# Shaping an antibody interface against a PAAR domain-containing protein

The target is a PAAR domain-containing protein from Pseudomonadota.

Target sequence: MKVPACLGDPTSHGGKIITASSSYVFHSRKAAVLDDLVSCPIHGDNPIVESGDGFSDEGRSLVVSGCRSRCGAVVLPGDAGVTIR

Starting antibody Fv, numbered sequentially along each chain: VH: DVQLQESGPSLVKPSQTLSLTCSVTGDSITSSAWSWIRKFPGNRLEYMGYVASDGTTDYNPSLKSRISITRDTSKNQYYLDLNSVTTEDTATYYCANLNKNYWGQGTLVTVSA VL: DIVLTQSPATLSVTPGNSVSLSCRASQSVLDVLHWYQQKSHESPRLLIKYVSERMSGIPSRFSGSGSGTDFTLSINSVETEDFGMYFCQQSVELPLTFGGGTKLEIK

Folding the sequences together gives this model.
């Protein structure tokens, strides 16, 4: 399943997406593309290094949930994607 | 010129709470996340947890029912409380900022009757 | 938890010779693997981050390689100040975990 990742979406390291450079907007939040930044309590700000297949905005691939940043953090869904632990 | 210094008791009795302070100079504790790491006899290192710049915490699941990490931003200090200690908690305790690669010198805490 | 297994546990070497220290992960840690040195009575010192990125001030005789689950720290021409403990550490996922260490000692 491919869910666009947007500004403010959380990461598995306790961080979030802090830049979103695409022209796409989902639920009033801009979607991120490859090389947009996440914050990380452990590693500091670092770029997203994975993106979704076949989805692009002006030659830049959109980031989807499940993509990783340089520090290995996984982008998580921004909505109530939280489940019982 | 950033310095981290652990302080607290060197001896704690079983079942008590181990309480340590990390004093930070040269940087603000609200600018980053700050961690506790311990080294057991036999040289095993264990990540214990952190307190982040926004005050949220992460704890190693192995310690989650016993650990609390807090801070006092006015004193630029953060704290470790480890409840219900046993002799297996004997270790050298370090405060650290892993993002910026800052480490304290460590403090040995012995848990003994 | 991701388990990091270091081998050998102890490595005896004559200064001037070269050594390799192994770290193996129980599952992929991508390239989010770091190496620390710890000498007696000192705090851990970060040598290399992200497999191969040497920290400022670390001599060029230290280098790292590997990916996924298999990693190596190499020390060319070991010097007497290099003796001590070496730990690998992953930060790809929480909780952060360390390897059990390799002791580098004089032969």
């Amino acid at each position: 399943m491919k869910v666009p990742a947007c500004l403010g979406d959380p990461t598995s390291h306790g961080g979030k997406i802090i830049t979103a450079s695409s022209s796409y907007v989902f639920h009033s939040r801009k979607a991120a593309v490859l090389d947009d930044l996440v914050s990380c309590p452990i590693h500091g700000d670092n770029p997203i290094v994975e993106s979704g297949d076949g989805f692009s905005d002006e030659g830049r691939s959109l980031v989807v949930s499940g993509c990783r940043s340089r520090c290995g953090a996984v982008v998580l869904p921004g909505d109530a994607g939280v489940t019982i632990r | 010129d950033v310095q981290l210094q652990e302080s607290g008791p060197s001896l704690v009795k079983p079942s008590q709470t181990l309480s340590l302070t990390c004093s930070v100079t040269g940087d603000s504790i609200t600018s980053s996340a700050w961690s506790w790491i311990r080294k057991f006899p036999g040289n095993r290192l264990e990540y214990m947890g952190y307190v982040a710049s926004d005050g949220t915490t992460d704890y190693n699941p192995s310690l989650k029912s016993r650990i609390s990490i807090t801070r006092d931003t006015s004193k630029n200090q953060y704290y470790l409380d480890l409840n219900s200690v046993t002799t297996e908690d004997t270790a050298t305790y370090y405060c650290a900022n892993l993002n910026k690669n800052y480490w304290g010198q460590g403090t040995l805490v012995t848990v003994s009757a | 938890d991701i388990v990091l297994t270091q081998s050998p546990a102890t490595l005896s070497v004559t200064p001037g010779n070269s050594v390799s220290l192994s770290c193996r992960a129980s599952q992929s840690v991508l390239d989010v693997l770091h190496w620390y040195q710890q000498k007696s009575h000192e705090s851990p010192r970060l040598l290399i981050k992200y497999v191969s990125e040497r920290m400022s001030g670390i001599p060029s005789r230290f280098s790292g390689s590997g990916s996924g689950t298999d990693f190596t720290l190499s020390i060319n021409s070991v010097e007497t100040e290099d003796f001590g403990m070496y730990f690998c550490q992953q930060s790809v996922e929480l909780p952060l975990t360390f390897g059990g260490g390799t002791k580098l000692e004089i032969k």

All structures and binding outcomes here are computed predictions, not measurements.

## The light chain near target R70 and H13

Following light-chain E53W, the first candidate is predicted to bind far more weakly than the starting design, our initial baseline. E53, in CDR-L2, forms a salt bridge with target R70. Tryptophan is bulky and uncharged, so losing that pairing is a likely cause, although the candidate has no reliable pose to inspect.

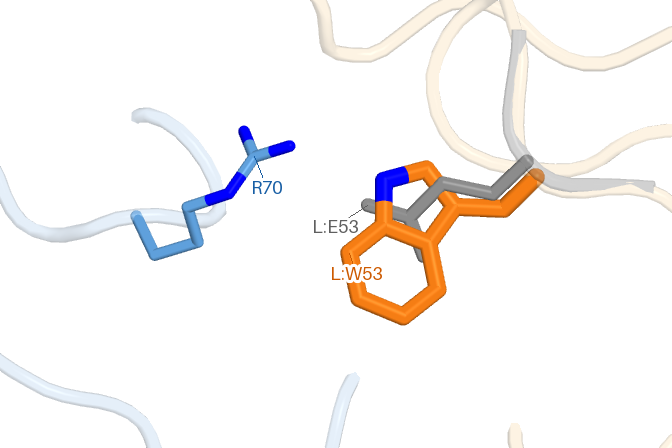
Light-chain E53W laid onto the earlier design's pose near target R70, with the old side chain gray, the new one orange and the target blue. Throughout, dashed lines are the polar contacts of just the one model drawn; the text follows the consensus of the predictions, so the two can differ.

Once light-chain V92Y is introduced, the predicted interaction weakens sharply. In CDR-L3, V92 hydrogen-bonds through its backbone to target H13 and rests against target G72. The model cannot place the candidate with confidence, and an aromatic ring may be hard to accommodate here. Valine stays.

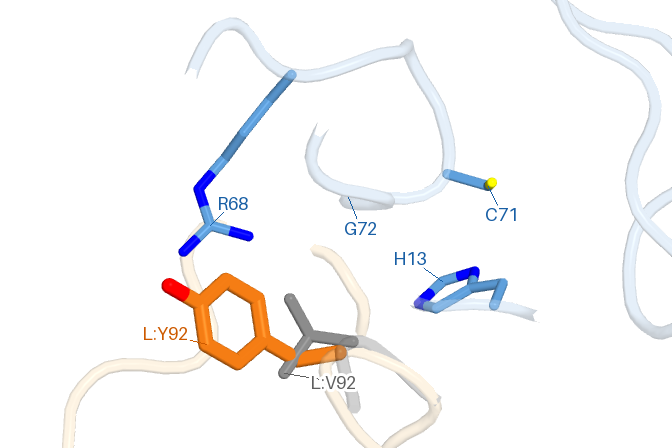
Light-chain V92Y laid onto the earlier design's pose, with target H13, R68, C71 and G72.

## The heavy-chain loops and the C71 contact

Adding heavy-chain N101Q should make binding tighter. This CDR-H3 replacement lengthens an amide side chain by one carbon, but neither residue holds a steady contact with the target. Elsewhere, light-chain V92 loses its contact with target G72. The contacts do not explain the gain, but N101Q joins the baseline.

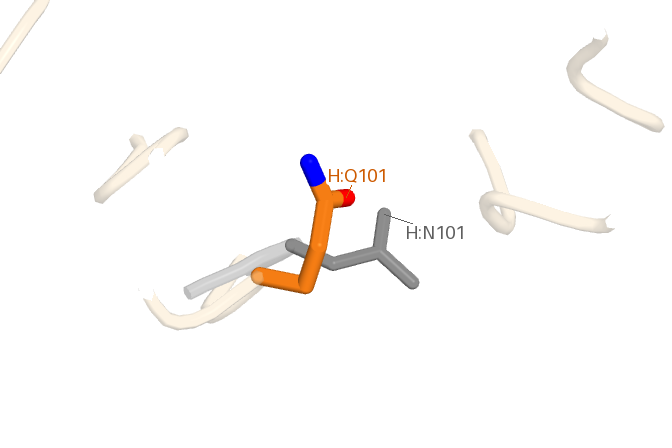
Heavy-chain N101Q, with no target residue close enough to draw.

On the matter of heavy-chain Y50A, predicted binding suffers badly. This CDR-H2 tyrosine hydrogen-bonds to the backbone of target H13 and packs against target P41 and I42. Alanine has neither the hydroxyl nor the broad ring for those jobs, which probably explains why no dependable pose emerges. The replacement is dropped.

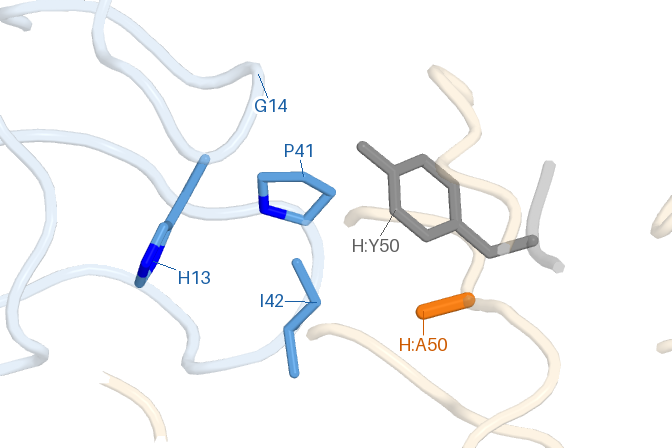
Heavy-chain Y50A, with target H13, G14, P41 and I42.

Consider light-chain V32S, which is predicted to worsen binding greatly. V32, in CDR-L1, lies against target C71. Serine is smaller and polar, and likely a poor substitute in that nonpolar contact. The candidate's placement is uncertain, and the baseline keeps valine.

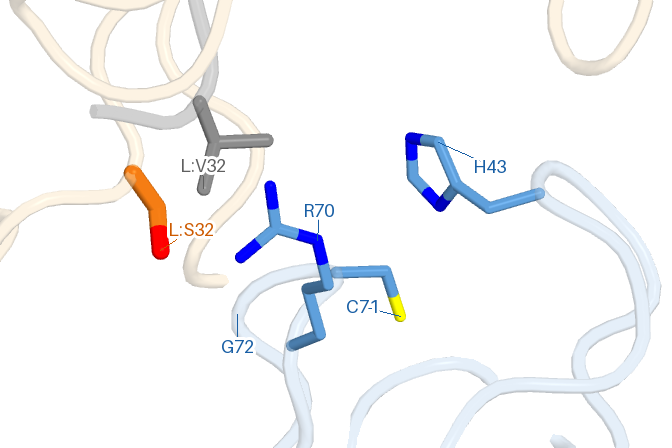
Light-chain V32S, with target H43, R70, C71 and G72.

The heavy-chain N99Q candidate's predicted grip on the target is tighter than before. In CDR-H3, N99 makes a backbone-to-backbone hydrogen bond with target I42 and packs against target H43. Glutamine keeps both contacts and also packs against target G44. Its extra reach plausibly covers more of this loop while remaining polar. The baseline now carries heavy-chain N99Q/N101Q.

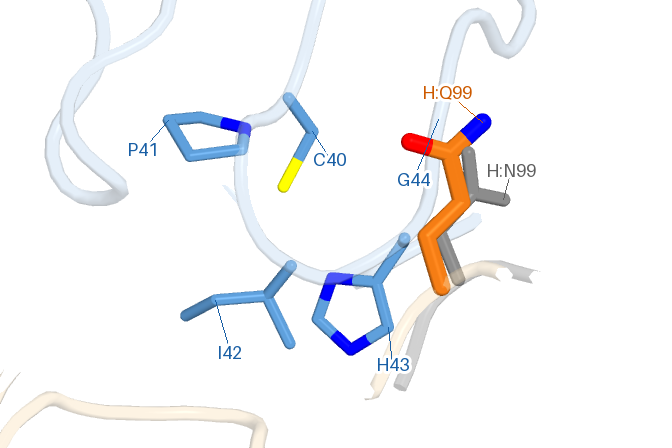
Heavy-chain N99Q, with target C40, P41, I42, H43 and G44.

Following heavy-chain Y50L, the antibody is predicted to bind more weakly. Leucine only grazes target P41 and I42, and the hydrogen bond to target H13 is gone. The setback is smaller than with alanine, suggesting that nonpolar bulk does part of the work. Tyrosine supplies both a packing surface and a hydroxyl, and it stays.

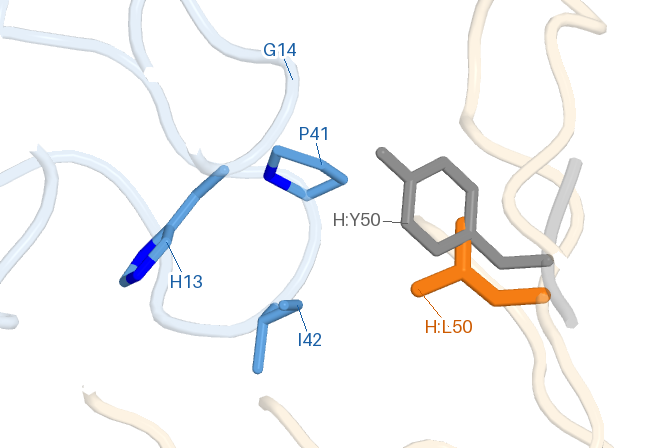
Heavy-chain Y50L, with target H13, G14, P41 and I42.

Once heavy-chain I29V is introduced, the predicted interaction persists essentially unaltered. Neither side chain at this CDR-H1 position touches the target consistently, so trimming one carbon removes no steady contact. The baseline retains isoleucine.

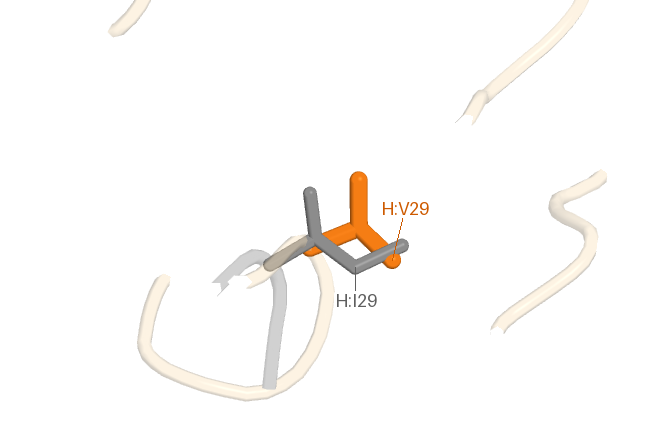
Heavy-chain I29V, with no target residue near enough to show.

## CDR-L3 beside target I42 and H43

Adding light-chain L94F should make binding much weaker. L94 packs against target H13 and I42. Phenylalanine is also hydrophobic, but its flat, rigid ring has a different shape. With no trustworthy pose for this candidate, the cause is unclear, and leucine remains.

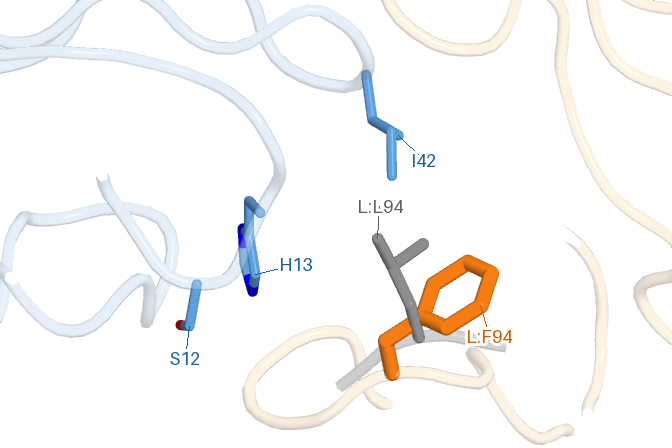
Light-chain L94F, with target S12, H13 and I42.

On the matter of light-chain L96K, predicted binding suffers severely. L96 meets target I42, one hydrocarbon side chain against another. Lysine would bring a positive charge into that contact, where shedding its surrounding water is probably costly. The model finds no convincing placement, and the baseline is unchanged.

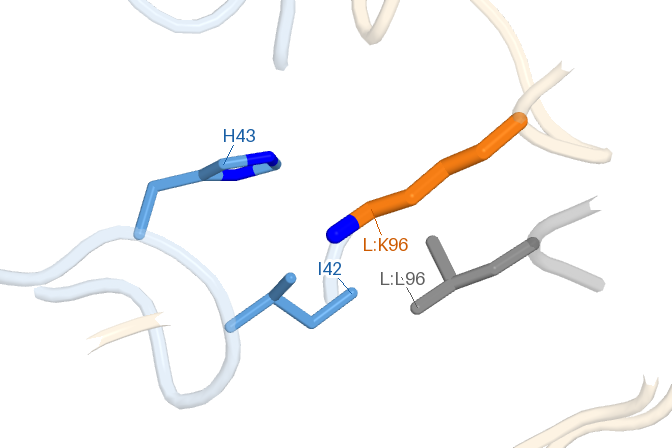
Light-chain L96K, with target I42 and H43.

Consider light-chain L94Y, which leaves predicted binding about where it was. Tyrosine gives up leucine's packing against target H13 and I42 and makes no steady contact of its own. Neither ring size nor lost packing alone can therefore account for the phenylalanine result, and the contacts do not explain why the two aromatics differ. The baseline keeps leucine.

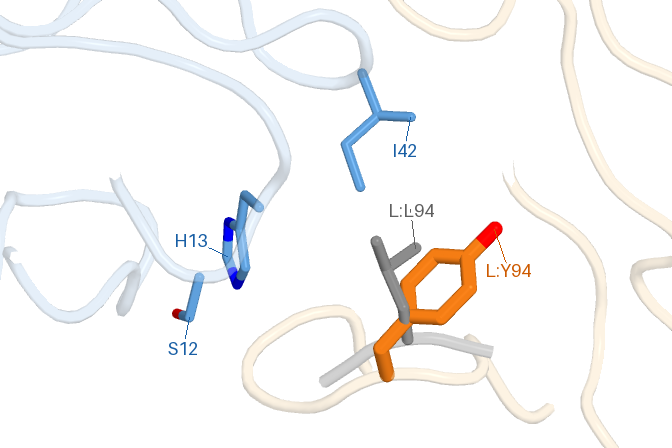
Light-chain L94Y, with target S12, H13 and I42.

The light-chain S91V candidate's predicted grip is far looser than before. S91 sits against target H43 and hydrogen-bonds to it. Valine removes the hydroxyl and adds a branch, so a lost bond, crowding or both could be responsible. No reliable pose is available to separate these possibilities. Serine stays.

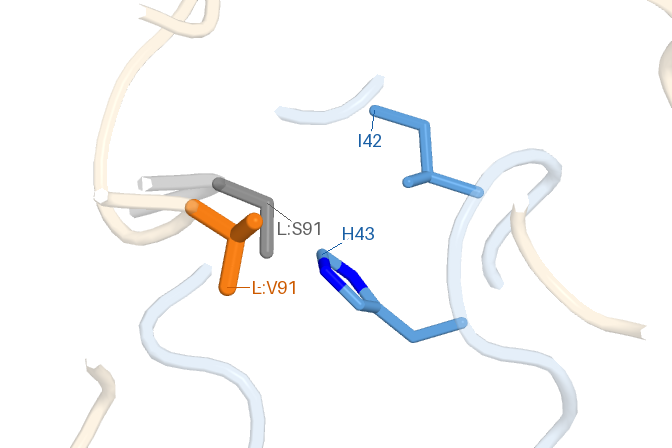
Light-chain S91V, with target I42 and H43.

## Positions in CDR-L2, CDR-L3 and CDR-H1

Following light-chain V51A, the antibody is predicted to bind more strongly. Neither valine nor alanine contacts the target steadily, so direct contacts offer no explanation. The smaller side chain might help CDR-L2 settle, since nearby light-chain Y50 and E53 both engage target R70, but this is conjecture. V51A enters the baseline.

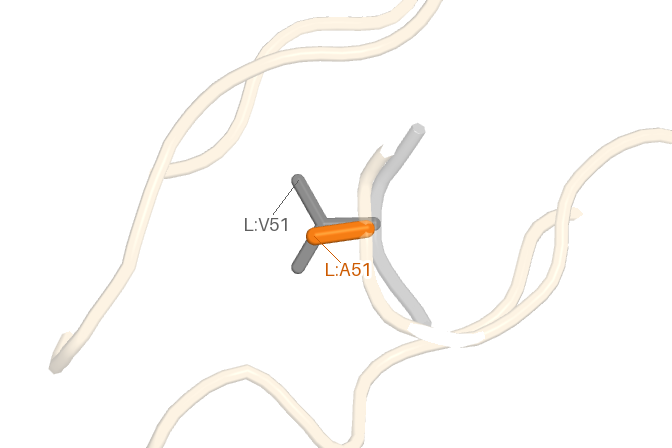
Light-chain V51A, with no target residue close enough to draw.

Once light-chain V92F is introduced, the predicted interaction weakens. Phenylalanine keeps the backbone hydrogen bond to target H13 and adds packing against target R68 and G72. However, light-chain L30 loses its own contact with R68, so the ring may be displacing a useful neighbor. Both aromatics tried here fare worse than valine, which is retained. A residue can gain contacts while the design as a whole loses ground.

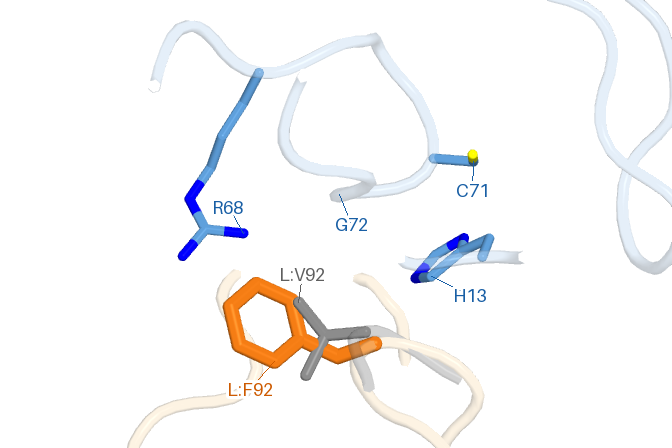
Light-chain V92F, with target H13, R68, C71 and G72.

Adding heavy-chain I29V, now to the baseline that includes light-chain V51A, should make binding little different. Again, neither residue has a steady target contact, and the replacement is not carried forward.

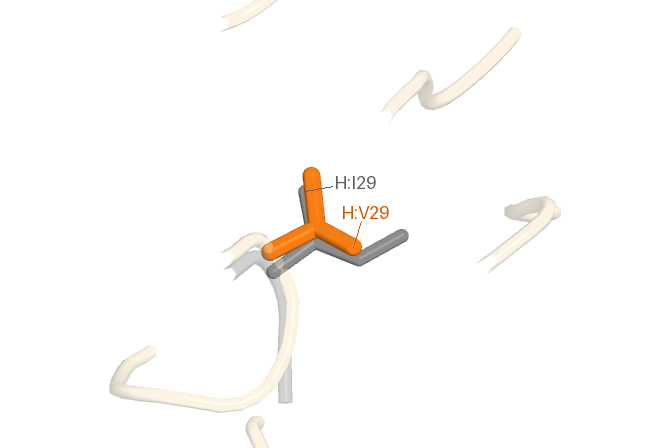
Heavy-chain I29V, with no target residue near enough to show.

## The assembled interface

The best design combines heavy-chain N99Q/N101Q with light-chain V51A. It is predicted to bind far better than the starting antibody, and its modelled interface is moderately confident.

Final sequence: VH: DVQLQESGPSLVKPSQTLSLTCSVTGDSITSSAWSWIRKFPGNRLEYMGYVASDGTTDYNPSLKSRISITRDTSKNQYYLDLNSVTTEDTATYYCANLQKQYWGQGTLVTVSA VL: DIVLTQSPATLSVTPGNSVSLSCRASQSVLDVLHWYQQKSHESPRLLIKYASERMSGIPSRFSGSGSGTDFTLSINSVETEDFGMYFCQQSVELPLTFGGGTKLEIK

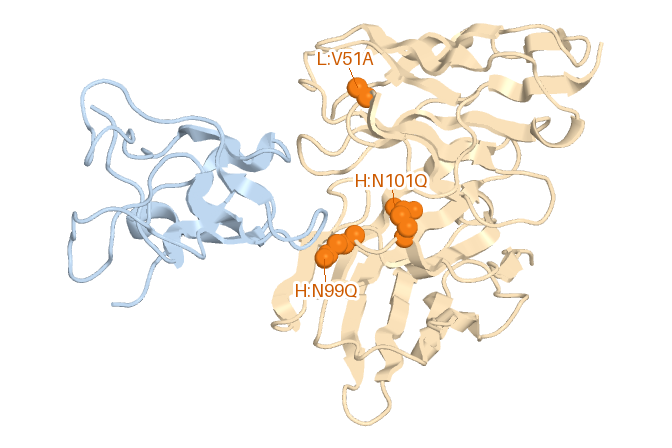
The whole final complex, with the target pale blue, the binder pale orange and the side chains that differ from the start as orange spheres.

Around target P41 and I42, the predictions favor nonpolar packing from heavy-chain Y50 and light-chain L96, with the tyrosine also hydrogen-bonding to the backbone of target H13. Heavy-chain A33 and A52 and light-chain L94 add further packing. Beside target H43, they favor polar side chains of suitable length: a small serine at light-chain 91 and a longer glutamine at heavy-chain 99, which extends to target G44.

Target R70 is met by two acidic residues, light-chain D31 and E53, although only the latter was varied. Light-chain V32 and Y50 cover target C71, and a compact valine at light-chain 92 is compatible with light-chain L30 resting on target R68. Outside the direct contacts, the predictions prefer heavy-chain Q101 and light-chain A51, for reasons that remain uncertain.

On the light chain, the predictions argue against trading the acid at 53 for tryptophan, putting a charge at 96, using serine at 32 or valine at 91, and placing aromatics at 92. Phenylalanine is also disfavored at light-chain 94, although tyrosine is tolerated. On the heavy chain, they argue against exchanging Y50 for a smaller aliphatic residue.